The target was a glyoxalase, or possibly one domain of it, and the binder was a helical miniprotein of 93 residues.

Target sequence: MNRTMGFGGQVGTVCQMAYVVKDMDEAIDWWISKLGIGPWFFLPRFGGEGHVFRGAPCTSDVAIAMSFAGSMNIELLQPLDDNPSVYKETIDRVGYGFHHFGLAIDGDEIEAEVERRIARGEVLAHRAPVPTGGSVAYFEGGPGAPGFVELIPATPGMDEGFTRFWEQTRGWDGKDPLRSFL

Starting binder: SFEDQFKDLLKDIIEKMKEKGKEKATKEELKEIAKEMKIVKEQLIKIFIDVVDESAKEGKGFFEGFVSIEDLKEILENEKKGKELFDLFLKKI

Computed backbone of the complex, before any changes:
């Protein structure tokens, strides 16, 4: 039986849908006005030390905003540059829009799972440390796939942090639509 | 590069200060400028304000409780000063 985190996401399954966006202001406005999803928790920079893109230090930085559609974490990513990245790869190939599913993996099992996926021929595209603890791994989705698969370590920091965000989305009154991720 | 993003941020601040006819901007005036920006730049300016505050407290010499257009231009034109300020900015992220 897989454990369920405080925001309703289950370890071992998809807990996130993520989108690359051209303009964070417009994207957040769209998600609020069309879907009633908010507030949004903003991280001004995801990049820098420890970010590895296809075996080399990643030079791209993105801004991130998160919210919840029910128990599904919604992540918006706005690239801050045109440097190579998994985000630029999607934008170049098919434009802005859906980028990846996030799959929750136990924090103590994620590195073994990364190794297993590599061993069976999956292509690792990106590694990065995350503010919630541990490191994520982006794998190519393969031919015809809708996007990347991001393995997210289900750490206490993820559980506590995403639950704190999720609680604020419950019965949200529309006020203070932009809040801090940290 | 993210350093280039930081330089663009400083240029945007200069342009906003010019639009408002201000040669110097206090912390509060920088907060007002931030509110006129798109979300990404607004949040980066808020981090920059923290750098301005800490620079003044530590006596680092970049800012004395306000930001001037002349100081920002010098930072943009002087690679050593630009790198030093960027390193302080990066530390806050």
């Amino acid at each position: 039986m897989n454990r369920t985190m405080g925001f309703g996401g289950q370890v071992g399954t998809v807990c996130q849908m993520a989108y690359v966006v051209k303009d964070m202001d417009e994207a957040i406005d769209w998600w609020i006005s069309k879907l009633g999803i908010g507030p949004w928790f903003f991280l001004p920079r995801f990049g820098g030390e420890g970010h590895v893109f296809r075996g080399a230090p990643c030079t791209s930085d993105v801004a991130i905003a998160m919210s919840f559609a029910g128990s599904m974490n919604i992540e918006l990513l706005q690239p801050l540059d045109d440097n190579p990245s998994v985000y630029k790869e999607t934008i170049d190939r098919v434009g802005y829009g859906f980028h990846h599913f996030g799959l929750a993996i136990d924090g103590d099992e994620i590195e073994a799972e990364v190794e297993r996926r590599i061993a069976r021929g999956e292509v690792l595209a990106h590694r990065a440390p995350v503010p919630t603890g541990g490191s994520v791994a982006y794998f190519e989705g393969g031919p015809g796939a809708p996007g990347f698969v991001e393995l997210i370590p289900a750490t206490p920091g993820m559980d506590e942090g995403f639950t704190r965000f999720w609680e604020q989305t419950r019965g949200w009154d529309g006020k203070d639509p932009l809040r801090s991720f940290l | 590069s993210f350093e280039d993003q930081f330089k663009d941020l400083l240029k945007d601040i200069i342009e906003k200060m010019k639009e408002k006819g201000k040669e110097k901007a206090t912390k509060e005036e920088l907060k007002e400028i931030a509110k006129e920006m798109k979300i990404v730049k607004e949040q980066l300016i808020k981090i920059f304000i923290d750098v301005v505050d800490e620079s003044a407290k530590e006596g680092k010499g970049f800012f004395e409780g306000f930001v001037s257009i002349e100081d920002l231009k010098e930072i943009l034109e002087n690679e050593k000063k630009g790198k030093e300020l960027f390193d302080l900015f990066l530390k806050k992220i």

The site on the target included helical residues Met24, Asp25 and Asp29, strand residues Phe42 and Leu178, and loop residues Asp23, Pro44, Arg45, Asp61, Leu80, Asp81, Pro177 and Leu182. Nothing here was measured: every structure and every effect on binding was predicted. Each mutant was built on, and compared with, the best design so far, called the template.

## Mutant 1: I39V

I39V, in the binder's third helix, came out far behind in the prediction. Ile39 had rested against target Asp25, Phe42 and Leu178, with a backbone hydrogen bond to Asp25. The valine mutant could not be placed reliably on the target. Valine is one carbon shorter, so lost reach was a possible cause, but there were no dependable contacts to confirm it.

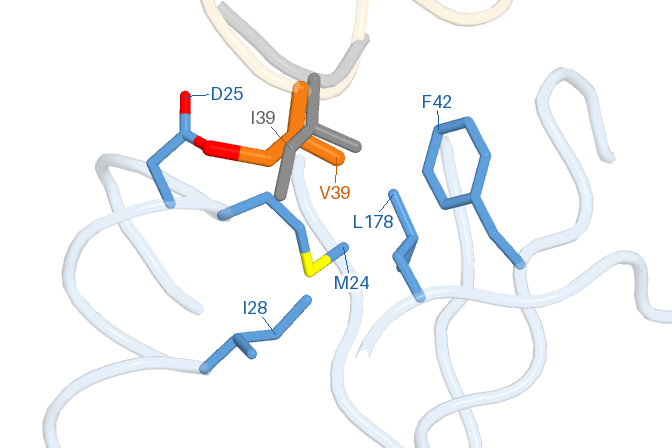
Binder mutation I39V near target Asp25, Phe42 and Leu178, with the old side chain gray, the new one orange and target residues blue. Only one of the repeated predictions is pictured each time, with dashes for its possible hydrogen bonds; the description keeps to bonds found in a majority of the models.

## Mutant 2: I39R and I93V

Pairing I39R with I93V, at the binder's C-terminus, raised computed binding. Arg39 kept the backbone hydrogen bond to target Asp25 and the contact with Leu178. It left Phe42 but added salt bridges to Asp25 and Asp29 and a hydrogen bond to the Asp25 backbone. Val93 lay against target Pro44, whereas Ile93 had met Arg45. Elsewhere, binder Ser1 and Phe2 gained backbone hydrogen bonds to target Leu80 and Asp61, while Gln5 lost its bond to Leu80.

A positive charge beside two aspartates offered a plausible explanation, although the mutations were not tested separately. Both entered the template.

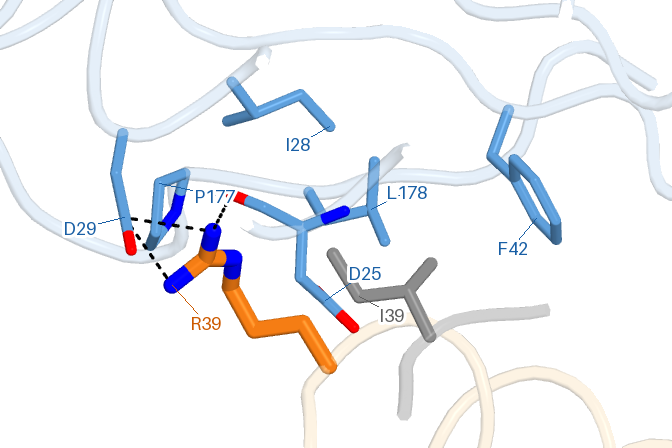
Binder mutation I39R with target Asp25, Asp29, Phe42 and Leu178.

## Mutant 3: V40L and V93K

The combination of V40L, in the third helix, and V93K underperformed badly in silico. Val40 had nestled against target Met24, Asp25 and Phe42, and Val93 against Pro44, but the mutant gave no trustworthy binding arrangement. The larger leucine may have crowded its site, or the lysine may have been repelled by target Arg45. Neither could be singled out.

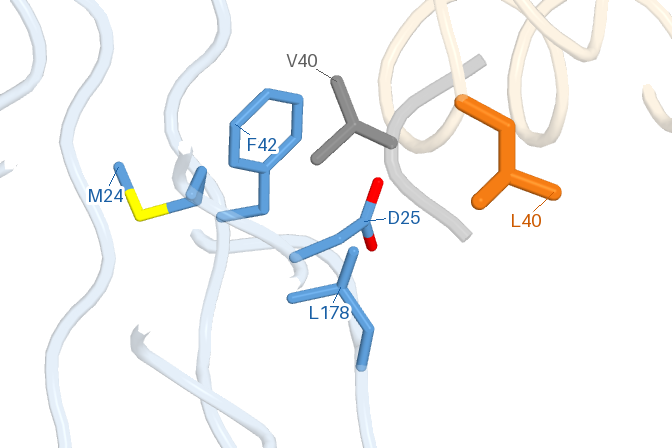
Binder mutation V40L, overlaid on the earlier design's pose, with target Met24, Asp25 and Phe42.

## Mutant 4: V40T

V40T came out ahead in the prediction. Threonine has nearly the shape of valine, with a hydroxyl in place of one methyl group. Thr40 accordingly kept the contacts with target Met24, Asp25 and Phe42 and the backbone hydrogen bond to Asp25, while adding another hydrogen bond to that aspartate. Binder Arg39 gave up its salt bridge to Asp25 and its bond to the Asp25 backbone, retained target Asp29 and reached Pro177.

The gain probably came from supplying a polar partner for Asp25 without adding bulk. This mutant became the template.

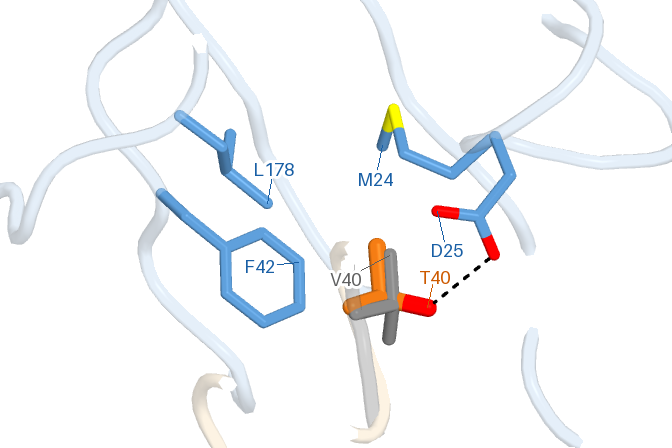
Binder mutation V40T with target Met24, Asp25 and Phe42.

## Mutant 5: R39I and K46N

Computed binding went down when R39I was combined with K46N, also in the third helix. Ile39 held the backbone hydrogen bond to target Asp25 and touched Ile28 and Leu178, but lost Pro177 and the salt bridge to Asp29. Binder Gln43 also lost its hydrogen bond to target Leu178. Position 46 made no lasting target contact as either residue. This pointed toward position 39, though both mutations removed a positive charge and either could have contributed.

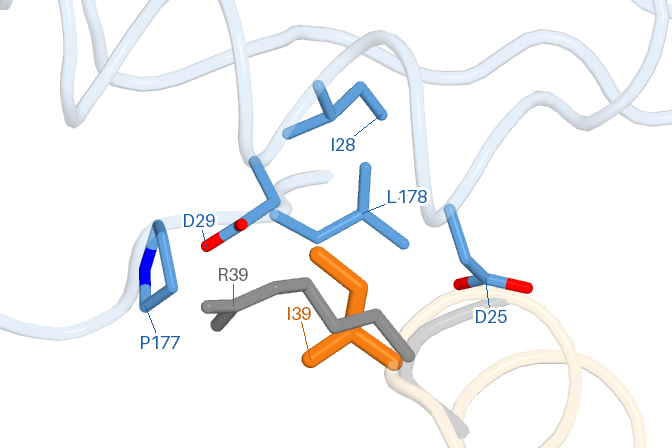
Binder mutation R39I with target Asp25, Ile28, Asp29 and Leu178.

## Mutant 6: S1A and L90F

Together, S1A at the N-terminus and L90F in the fifth helix were expected to hurt binding. Ser1 had formed a hydrogen bond between its backbone and that of target Leu80, whereas Ala1 only grazed Asp61, Leu80 and Asp81. Phe90 leaned on target Arg45, as Leu90 had. The visible loss was thus at the N-terminus, but a cost from the bulkier ring could not be excluded.

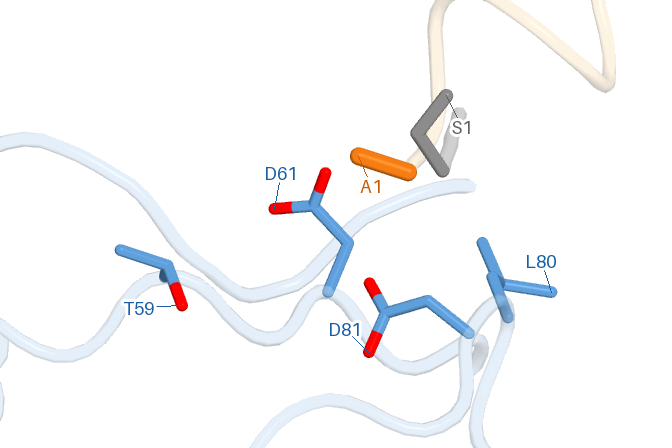
Binder mutation S1A with target Asp61, Leu80 and Asp81.

## Mutant 7: R39F

With R39F alone, computed binding fell steeply. Phe39 preserved the backbone hydrogen bond to target Asp25 and lay against Asp25, Ile28, Asp29, Pro177 and Leu178, but could form no salt bridge. Broad contact was evidently not enough. A rigid, nonpolar ring next to two carboxylates probably shielded them from water while offering no charge in return.

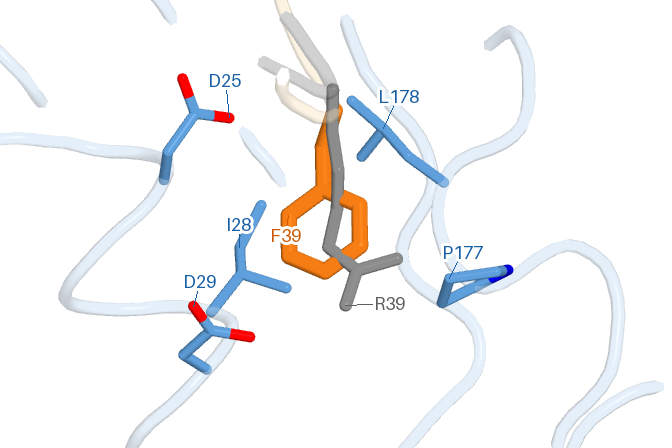
Binder mutation R39F with target Asp25, Ile28, Asp29, Pro177 and Leu178.

## Mutant 8: F2L and R39T

The mutant carrying F2L, in the first helix, and R39T finished far behind the template in the prediction. Phe2 had spanned target Pro44, Arg45, Asp61 and Leu80, with a backbone hydrogen bond to Asp61; Leu2 reached only Arg45. Thr39 merely touched target Asp25, losing the backbone hydrogen bond, the Asp29 salt bridge and the contacts with Pro177 and Leu178. Smaller side chains had thinned two parts of the interface at once, so the loss could not be apportioned.

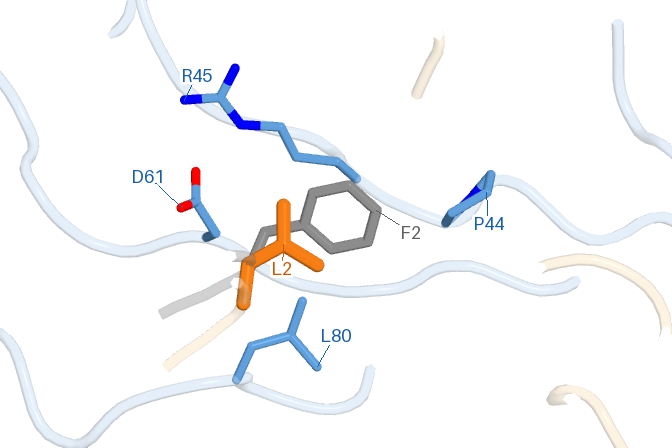
Binder mutation F2L with target Pro44, Arg45, Asp61 and Leu80.

## Mutant 9: F2Y

F2Y left computed binding about level. Tyr2 still covered target Arg45, Asp61 and Leu80, although it lacked the Pro44 contact and the backbone hydrogen bond to Asp61. Binder Ser1 lost its bond to target Leu80, and Val93 gained contact with target Arg45. Keeping an aromatic ring seemed to matter more than keeping these particular hydrogen bonds. The template retained Phe2.

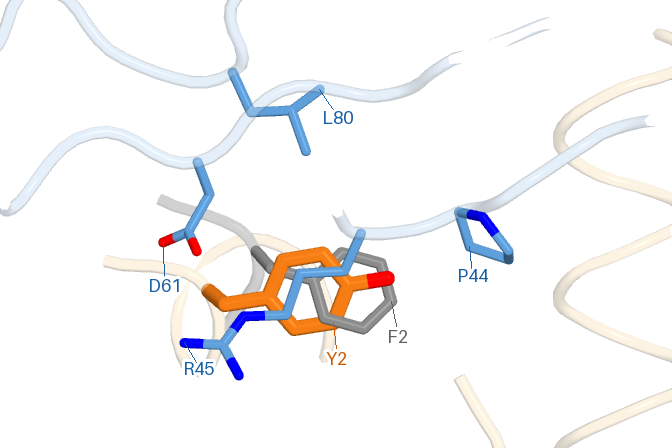
Binder mutation F2Y with target Pro44, Arg45, Asp61 and Leu80.

## Mutant 10: S1A and L44Y

S1A joined with L44Y, in the third helix, underperformed by a wide margin in silico. Binder Leu44 had touched target Pro44; Tyr44 kept that contact, hydrogen-bonded to the proline's backbone and reached Phe42. However, Ala1 lost the bond to target Leu80, binder Phe2 shifted its backbone hydrogen bond from Asp61 to Leu80, and binder Arg39 lost its backbone bond to target Asp25. The large tyrosine may have nudged the binder out of position, but its effect was not separated from that of S1A.

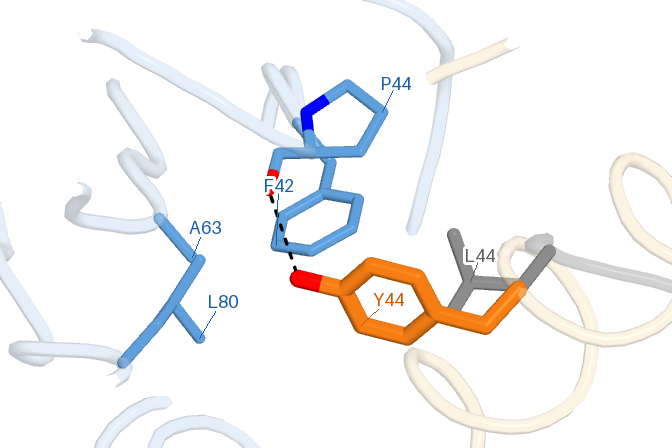
Binder mutation L44Y with target Phe42, Pro44, Ala63 and Leu80.

## Mutant 11: I47L

I47L, farther along the third helix, made no clear difference in the prediction. Both side chains only brushed target Pro44, and binder Val93 picked up a contact with target Arg45. Exchanging similar hydrophobic residues at the edge of the interface apparently mattered little, and Ile47 stayed.

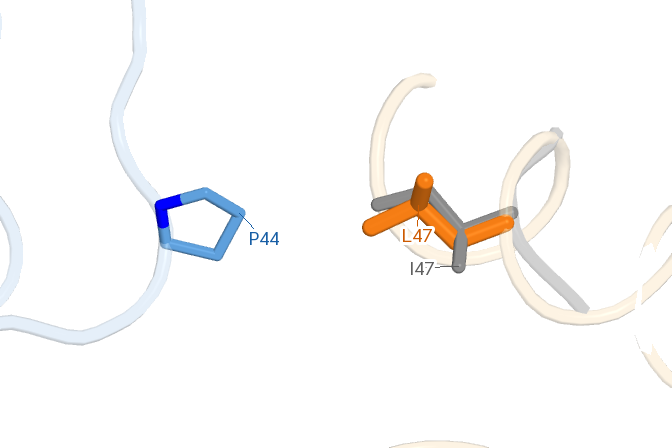
Binder mutation I47L with target Pro44.

## Mutant 12: Q43A

Q43A was expected neither to help nor to hurt. Gln43, in the third helix, had touched target Phe42 and Leu178 and hydrogen-bonded to the Leu178 backbone, while Ala43 kept only Phe42. The bond seemed dispensable, perhaps because fixing a flexible glutamine in place costs about as much as the bond returns. The template was unchanged.

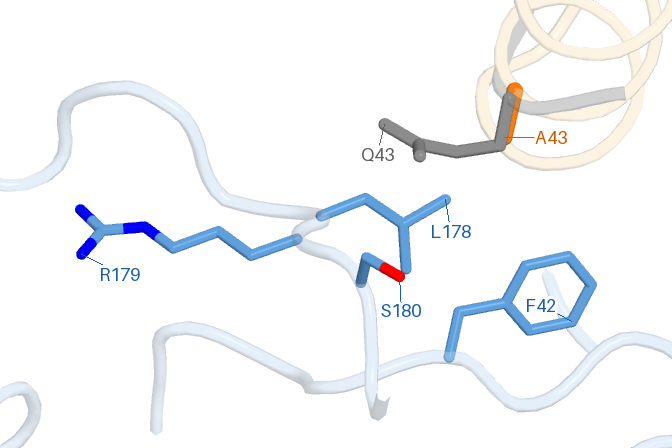
Binder mutation Q43A with target Phe42 and Leu178.

## Mutant 13: S1N

The S1N mutant matched the template in silico, or nearly so. Asn1 made the same backbone hydrogen bond to target Leu80 as Ser1. Both are small polar residues that often cap the start of a helix, which may explain why they were interchangeable. Serine was kept.

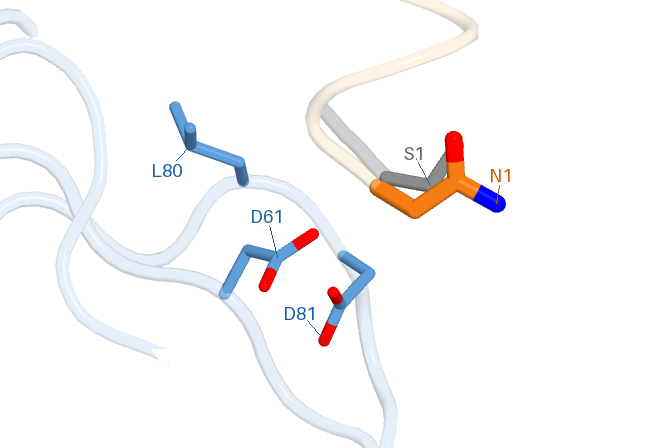
Binder mutation S1N with target Asp61, Leu80 and Asp81.

## Mutant 14: R39K

Computed binding held roughly steady with R39K. Lys39 maintained the backbone hydrogen bond to target Asp25 and the contact with Leu178, but showed neither the Asp29 salt bridge nor the Pro177 contact. That specific salt bridge therefore appeared unnecessary, and a long, flexible, positive side chain near the acidic patch may have sufficed. Arg39 remained in the template.

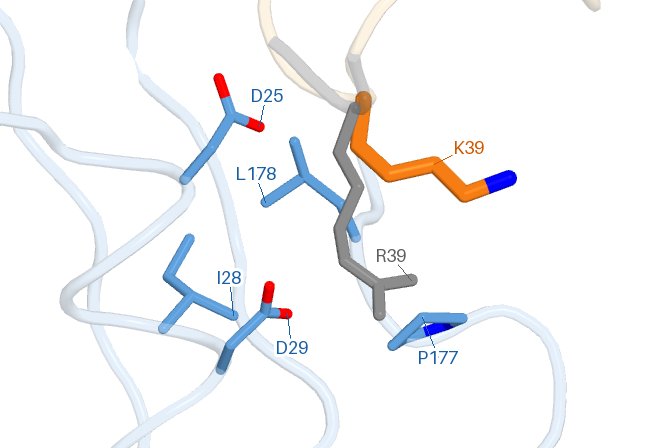
Binder mutation R39K with target Asp25, Asp29, Pro177 and Leu178.

## Mutant 15: F2P

F2P was expected to hurt binding severely. Pro2 touched target Arg45 and Asp61 but lost Pro44, Leu80 and the backbone hydrogen bond to Asp61. Proline has no backbone NH to donate, yet Tyr2 had managed without that bond and without Pro44. The likelier causes were the missing aromatic ring and its contact with Leu80, or proline's constraint on the backbone.

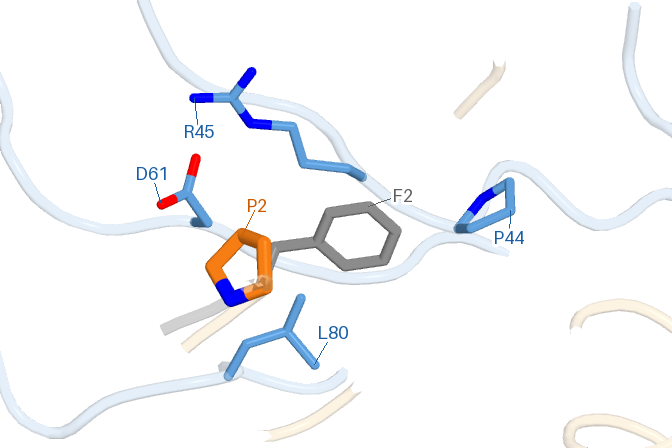
Binder mutation F2P with target Pro44, Arg45, Asp61 and Leu80.

## Mutant 16: T40Y

T40Y sent computed binding sharply down. Tyr40 contacted only target Phe42, losing Met24 and all of threonine's bonding to Asp25. Although tyrosine also carries a hydroxyl, it holds it far from the backbone on a ring that was probably too large for this site.

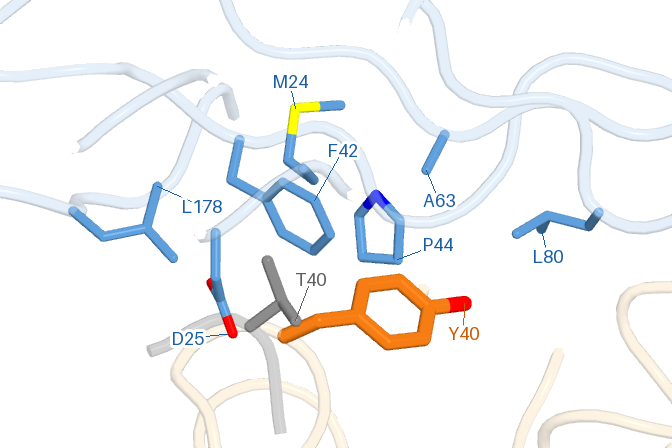
Binder mutation T40Y with target Met24, Asp25 and Phe42.

## What the target wanted

The best design was mutant 4, which carried I39R, V40T and I93V and came out far ahead of the starting binder in the prediction, with a confidently modelled interface.

Final binder: SFEDQFKDLLKDIIEKMKEKGKEKATKEELKEIAKEMKRTKEQLIKIFIDVVDESAKEGKGFFEGFVSIEDLKEILENEKKGKELFDLFLKKV

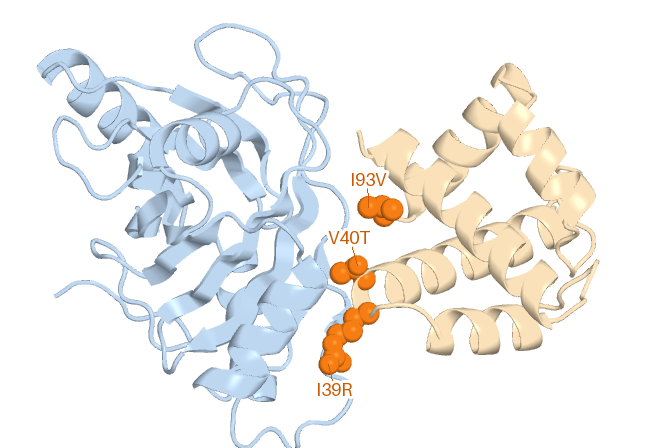
The final complex, with the target pale blue, the binder pale orange and side chains that differ from the start as orange spheres.

The predictions favored a binder anchored in two places. At the start of its third helix, position 39 did best with a long, positive side chain, arginine or lysine, near target Asp25, Asp29 and Leu178. Position 40 did best with threonine, compact enough to fit against target Met24 and Phe42 and able to hydrogen-bond to Asp25. At the binder's N-terminus, position 2 favored phenylalanine or tyrosine across target Arg45, Asp61 and Leu80, preceded by serine or asparagine. Binder positions 43 and 47 tolerated the substitutions tried.

The predictions argued against short or aromatic residues at binder position 39, bulk at 40 and proline at 2. Alanine at 1, leucine at 2, tyrosine at 44, asparagine at 46, phenylalanine at 90 and lysine at 93 appeared only in double mutants that underperformed in silico, so the case against each remained uncertain.